# Substitutions in a minibinder against ClpS

The binder covered a surface of the bacterial ATP-dependent Clp protease adaptor protein ClpS made up of a helix, a neighbouring strand and nearby loops. Hydrophobic side chains lay there alongside several acidic ones. Every structure described here was modelled, and each gain, loss or lack of change was calculated rather than measured.

Target sequence: MGIGFEVEVEKDVQTYIPAKVVVYNDDWHTFEEVIYQIMKAIKCDLETAQNLTWEIHTKGKAVVYEGDFEEALKVANILEEIDLSVEIIL

Starting binder, 87 residues: EGPALRLAKEIFRIFAEQMLVPSSARFFDLLLRTAEKAAKMLKEKASPKDAREIEELLEELKKEYKREFQEFIEREERRRKRGGGNQ

The binder's first helix lay against target Ile17, Phe69 and Leu73, and the following loop reached target Asn77. Its second helix ran along the target from Asn77 to Leu90, forming salt bridges through binder Arg26, Arg33 and Lys37. All substitutions were in the binder, and each trial was built on and compared with the running best, initially this starting design.

## Trial 1: Arg33Phe/Thr34Val

This variant was predicted to bind worse. Arg33 had formed a salt bridge with target Glu87 and a hydrogen bond to the backbone of target Val86, whereas phenylalanine found no lasting partner. Position 34 switched from target Ile88 to Phe69. The lost polar contacts were a likely cause, though neither substitution was tested alone.

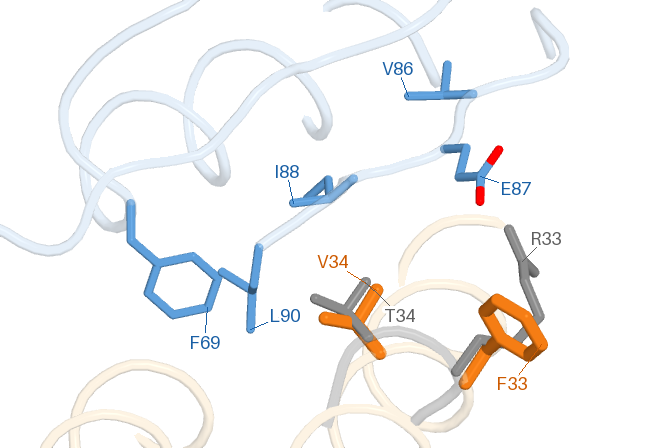
Arg33Phe/Thr34Val, with old side chains gray, new ones orange and target residues, including Phe69, Glu87 and Ile88, blue. In every panel, a dashed line is a polar contact in that particular model; a bond that most other predictions lack is treated as absent in the text.

## Trial 2: Arg6Tyr/Phe15Leu/Leu30Ile/Ala38Phe

Predicted affinity stayed about level, and the starting design was retained. Leu15 added contact with target Leu73, and Phe38 reached target Phe69 and Leu90, but binder positions 30 and 34 both lost their packing against target Ile88. These changes may have cancelled out.

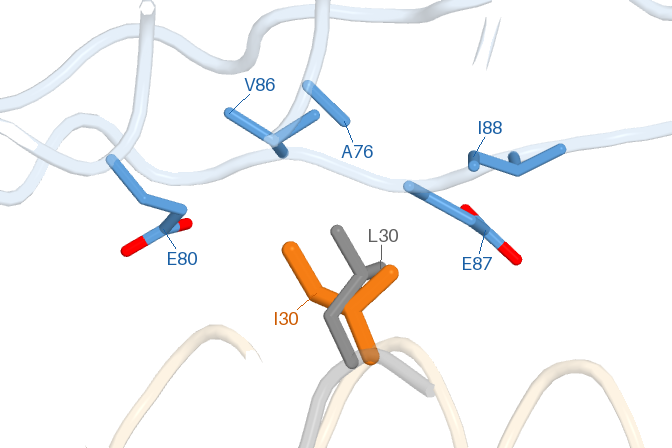
Leu30Ile beside target Glu80, Val86 and Ile88.

## Trial 3: Arg33His/Thr34Phe

The modelled interaction got weaker. Although Phe34 spread across target Phe69, Ile88 and Leu90, the short, mostly uncharged His33 kept neither of arginine's polar contacts. Both replacements of Arg33 had now accompanied a decline, suggesting that its reach and charge mattered.

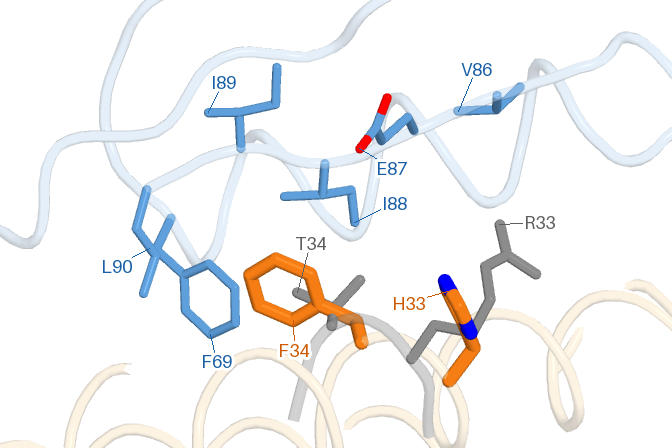
Arg33His/Thr34Phe with target Phe69 and Val86 through Leu90.

## Trial 4: Met41Gln/Gln70Lys

This pair was predicted to be harmless, but was not adopted. Gln41 only grazed target Leu90, where methionine had rested, and binder position 70 had no steady target partner in either form. The methionine contact appeared dispensable.

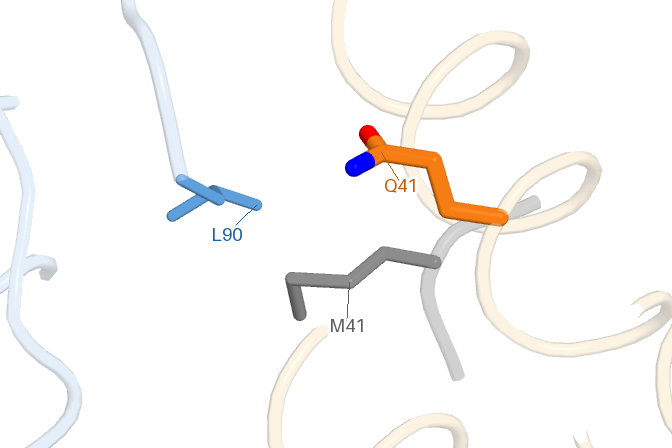
Met41Gln next to target Leu90.

## Trial 5: Arg6Lys/Leu7Val/Ile11Phe/Glu44Lys

The prediction hardly moved, leaving the running best unchanged. The larger Phe11 added target Leu90 to its contacts, while the shorter Val7 nearly lost target Ile17, perhaps an even trade. Binder positions 6 and 44 stayed out of the interface.

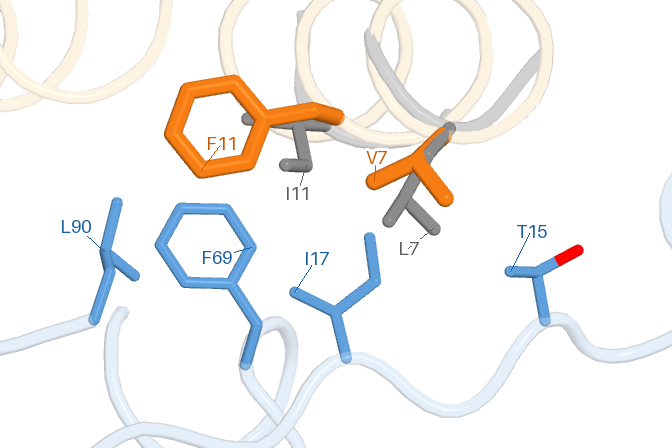
Leu7Val/Ile11Phe near target Ile17, Phe69 and Leu90, with the old binder superimposed on the new pose.

## Trial 6: Leu30Tyr/Lys37Glu

Predicted affinity fell sharply, and the binder could not be placed reliably. Leu30 had fitted against target Glu80, Val86 and Ile88, while Lys37 had paired with target Glu87. Tyrosine may have crowded the first site, and glutamate may have been repelled at the second.

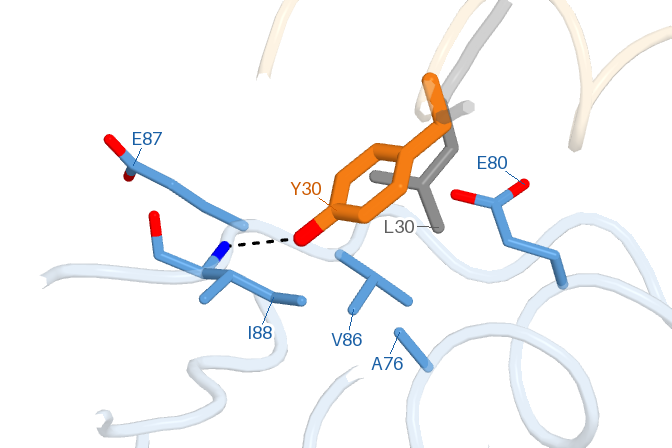
Leu30Tyr with target Glu80, Val86 and Ile88.

## Trial 7: Ser23Leu/Phe69Lys

This variant was predicted to bind far better and became the running best. Ser23 had offered a hydrogen bond to target Asn77. Leu23 bonded to that residue through its backbone and laid its side chain against target Asn77, Ile78 and Glu81. Nearby, binder Leu20 settled onto target Leu73 and Lys74, and binder Ser24 bonded to the backbone of target Glu80.

The binder's own position 69, in its third helix, had no steady target contact before or after. Better packing around the loop was therefore the likelier explanation, although an indirect effect of Phe69Lys remained possible.

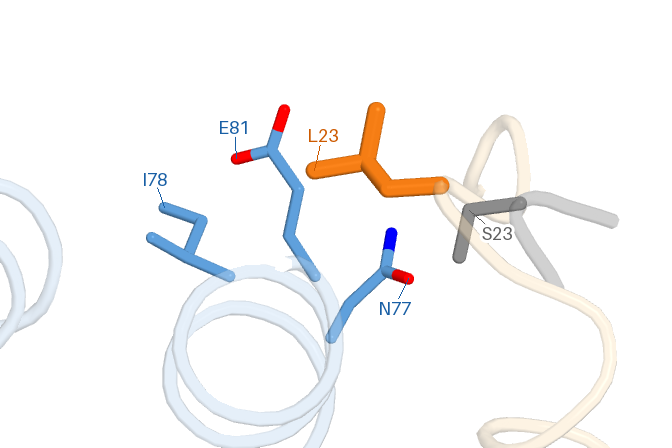
Ser23Leu beside target Asn77, Ile78 and Glu81.

## Trial 8: Ile14Ser/Pro22Leu/Leu31Val/Arg33Trp

The combination came out far behind in the prediction, with no trustworthy pose. Ile14 had covered target Ile17, Phe69 and Glu70, a span that small, polar serine probably could not fill. Losing Arg33's hydrogen bond to target Val86, or the loop's rigid proline, could also have contributed.

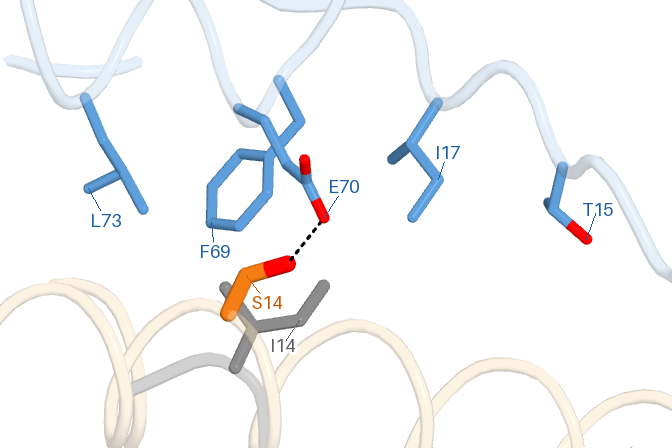
Ile14Ser with target Ile17, Phe69 and Glu70.

## Trial 9: Phe15Ile/Leu23Lys/Phe27Val/Leu31Ile

Predicted affinity rose, and all four substitutions were carried forward. Ile15 still met target Phe69. Lys23 lost target Ile78 but preserved the backbone hydrogen bond and the packing against target Asn77 and Glu81, plausibly because its long carbon chain could stand in for leucine. Val27 exchanged target Ala76 for Glu80, Ile31 pressed more fully on target Leu73, and binder Glu10 gained a hydrogen bond to target Thr15. No single substitution could be credited.

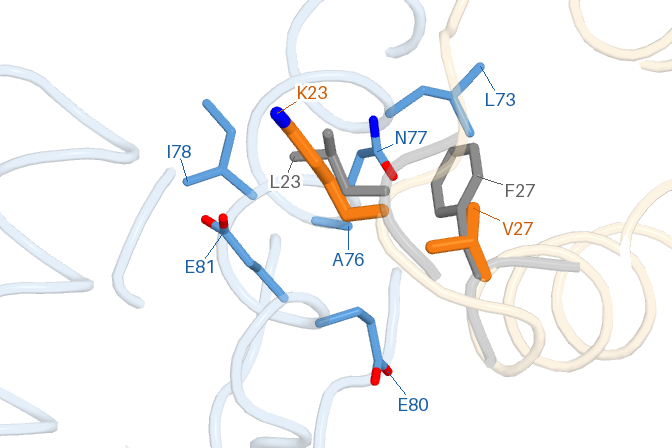
Leu23Lys/Phe27Val near target Ala76, Asn77, Glu80 and Glu81.

## Trial 10: Glu10Asp/Leu20Ile/Arg26Tyr/Ala38Ser

Together these were predicted to be harmful. Arg26 had formed salt bridges with target Glu80 and Asp83 and bonded to the backbone of target Leu84. Neutral tyrosine merely brushed the two acids, probably the main cost. Asp10 also lost the hydrogen bond to target Thr15, and Ile20 let go of target Leu73.

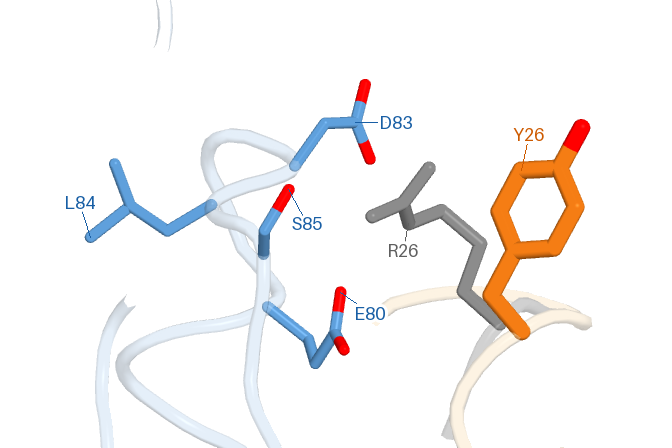
Arg26Tyr with target Glu80, Asp83 and Leu84.

## Trial 11: Leu7Glu/Leu20Lys/Lys23Ser/Glu76Lys

The resulting design was predicted to bind worse. Glu7 scarcely reached target Ile17, and Lys20 gave up leucine's contacts with target Leu73, Lys74 and Asn77. Ser23 added hydrogen bonds to target Asn77, but these apparently could not offset the lost hydrophobic packing.

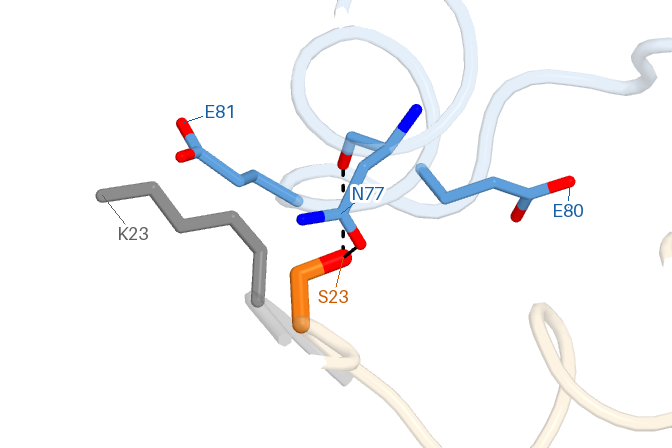
Lys23Ser beside target Asn77, Glu80 and Glu81.

## Trial 12: Lys23Leu/Val27Phe

The modelled interaction was about as strong as before, so the running best stood. Leu23 recovered target Ile78 and Phe27 recovered target Ala76. Meanwhile, binder Ile11, Ile14 and Leu20 shed some hydrophobic contact, possibly balancing those gains.

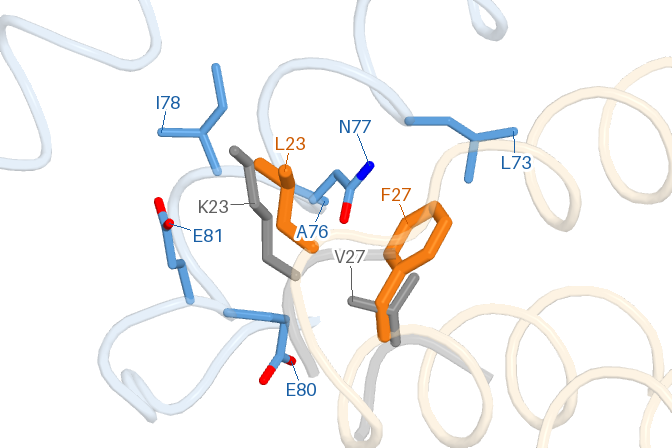
Lys23Leu/Val27Phe with target Ala76, Asn77 and Ile78.

## Trial 13: Val27Phe/Ile31Leu

This pair came out ahead in the prediction and became the running best, restoring two starting residues. Phe27 spanned target Leu73, Ala76 and Asn77, Leu31 maintained contact with target Leu73, and binder Lys23 reached target Ile78. Since Val27Phe had brought no net gain alongside Lys23Leu, any benefit of the broad ring seemed to depend on its neighbours.

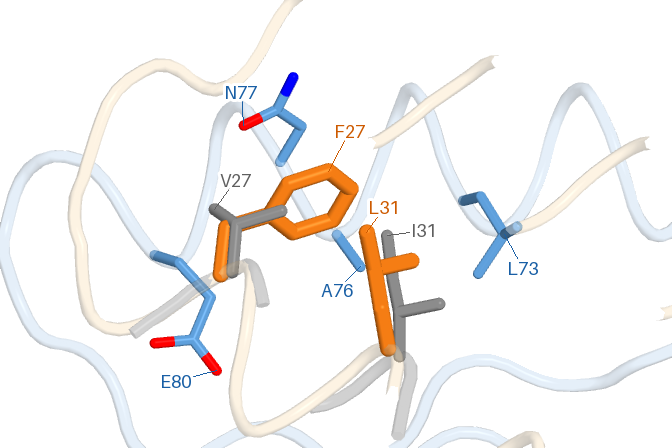
Val27Phe/Ile31Leu near target Leu73, Ala76 and Asn77.

## Trial 14: Leu7Gly/Arg13Glu/Ser24Asp/Leu30Arg

The modelled interaction got much weaker, and the binder shifted. Leu30 had rested on target Val86, Glu87 and Ile88, whereas arginine turned to target Asn77 and Glu80. Gly7 lost target Ile17, and the binder loop lost its backbone hydrogen bonds to target Asn77. Arg30's new salt bridge with target Glu80 seemed poor compensation for this disruption.

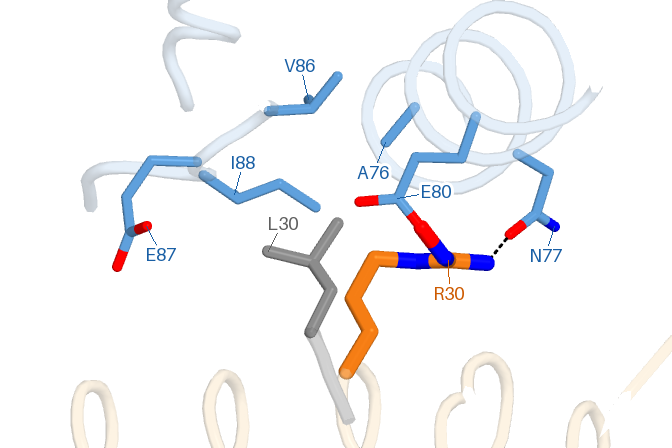
Leu30Arg with target Asn77, Glu80, Val86 and Ile88.

## Trial 15: Glu10Ala/Val21Thr

Predicted affinity was essentially unchanged, and the pair was not kept. Ala10 removed a negative charge near target Asp12 but also most of the contact with target Ile17. Thr21 retained the backbone hydrogen bond to target Asn77. New contacts between the binder's first helix and target Phe5, Val7 and Val9 brought no evident benefit.

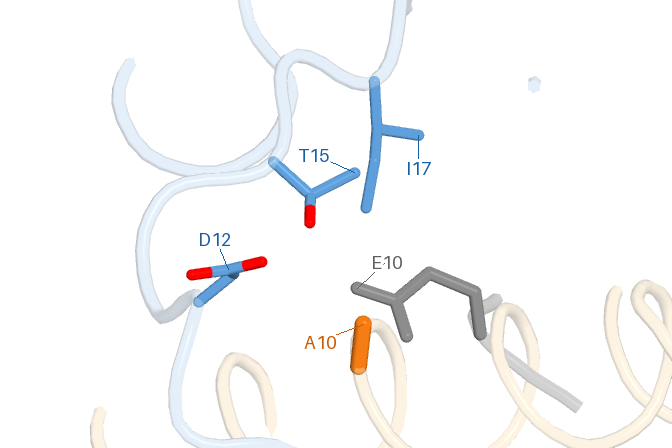
Glu10Ala near target Asp12, Thr15 and Ile17.

## Trial 16: Ile15Glu/Leu31Trp

These substitutions were predicted to be very harmful. The new residues still touched target Phe69 and Leu73, respectively, so their contacts alone did not explain the drop. A carboxylate against an aromatic ring, or tryptophan's bulk, may have been costly. Binder Arg26 also lost its salt bridge with target Glu80.

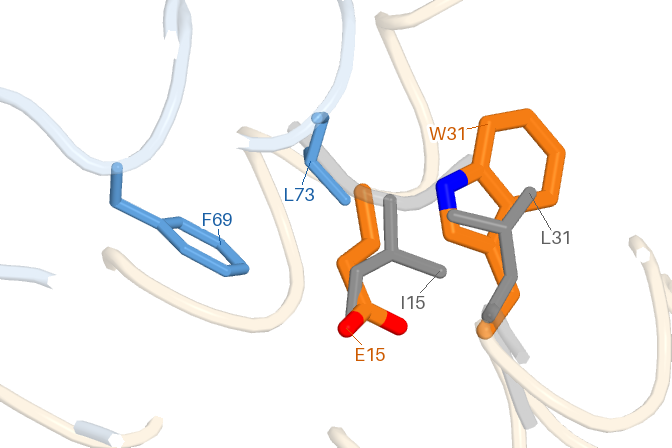
Ile15Glu/Leu31Trp beside target Phe69 and Leu73.

## Trial 17: Ile15Leu/Ser24Ala/Phe27His/Lys37Arg

Predicted affinity fell steeply. His27 gained a hydrogen bond to target Glu80 but abandoned target Leu73 and Ala76, which probably suited a less polar ring. Arg37 kept the salt bridge with target Glu87 but lost lysine's bond to the backbone of target Ile88. Either loss could have mattered.

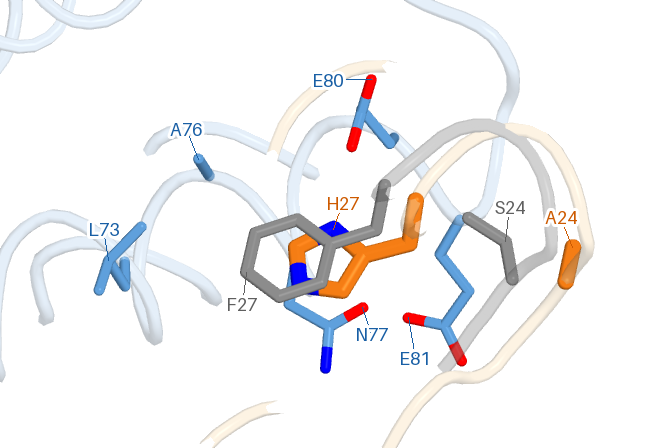
Ser24Ala/Phe27His with target Leu73, Ala76, Asn77 and Glu80.

## Trial 18: Ile11Leu/Val21Tyr

The variant came out roughly even in the prediction and was not adopted. Leu11 added target Ile17 and Leu90 to the existing contact with target Phe69, without apparent reward. Tyr21 bonded to target Asn77 through its backbone, as valine and threonine had, which probably explained that position's tolerance.

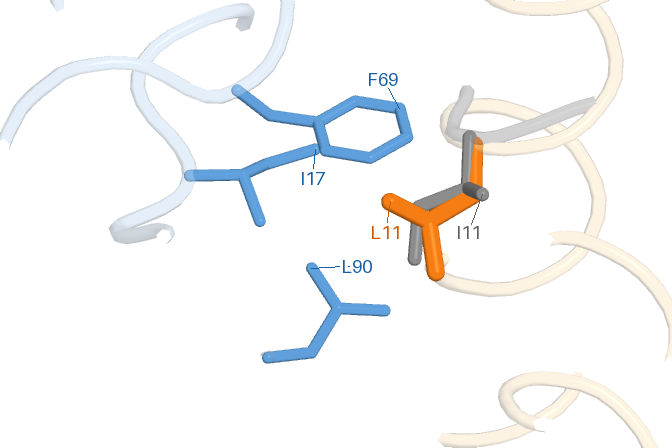
Ile11Leu near target Ile17, Phe69 and Leu90.

## Trial 19: Pro22Ala/Lys23Leu/Leu32Asp/Leu57Thr

This set was predicted to be harmless, and the running best stayed in place. Leu23 reproduced lysine's contacts with target Asn77, Ile78 and Glu81, suggesting that charge was unnecessary there. Ala22, like proline, only skimmed target Asn77, and binder positions 32 and 57 remained outside the interface.

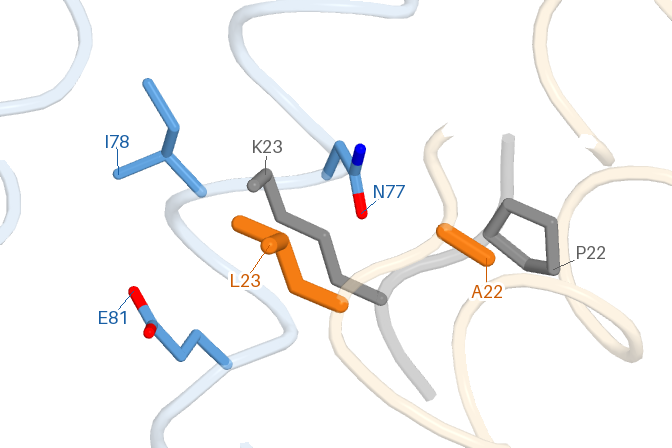
Pro22Ala/Lys23Leu with target Asn77, Ile78 and Glu81.

## The overall best and what the predictions favored

The best design came from trial 13 and was predicted to bind far better than the start, with a confidently modelled interface. Its net substitutions were Phe15Ile/Ser23Lys/Phe69Lys.

Final binder: EGPALRLAKEIFRIIAEQMLVPKSARFFDLLLRTAEKAAKMLKEKASPKDAREIEELLEELKKEYKREKQEFIEREERRRKRGGGNQ

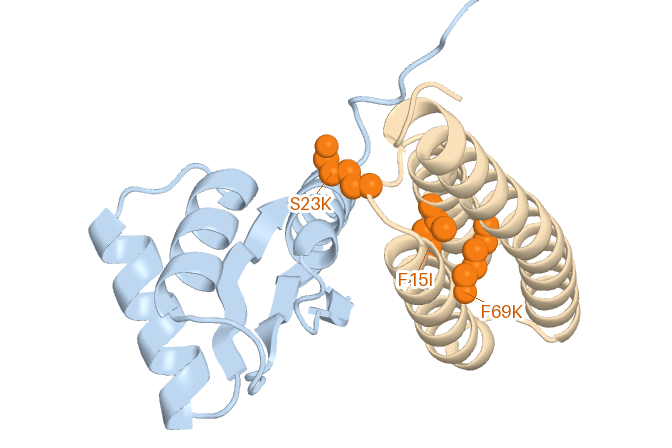
The final complex, with the target pale blue, the binder pale orange and side chains differing from the start as orange spheres.

Because substitutions came in groups, preferences at single positions remained inferences. The predictions favored hydrophobic residues at binder positions 7, 11, 14 and 15 over target Ile17 and Phe69. They also favored binder Phe27 with Leu31 against the target helix, and a medium-sized aliphatic residue at position 30 against the strand. At binder position 23, leucine or lysine supplied a side chain long enough to reach target Ile78, while the loop backbone held target Asn77.

Along the target's acidic stretch of Glu80, Asp83 and Glu87, the predictions favored binder Arg26, Arg33 and Lys37, each combining charge pairing with a hydrogen bond to the target backbone. Binder positions 21 and 41 were more forgiving. The changes to avoid, by these predictions, were replacing those three basic residues, putting charged or polar groups into the central hydrophobic contacts, and placing bulky aromatics at binder positions 30 or 31.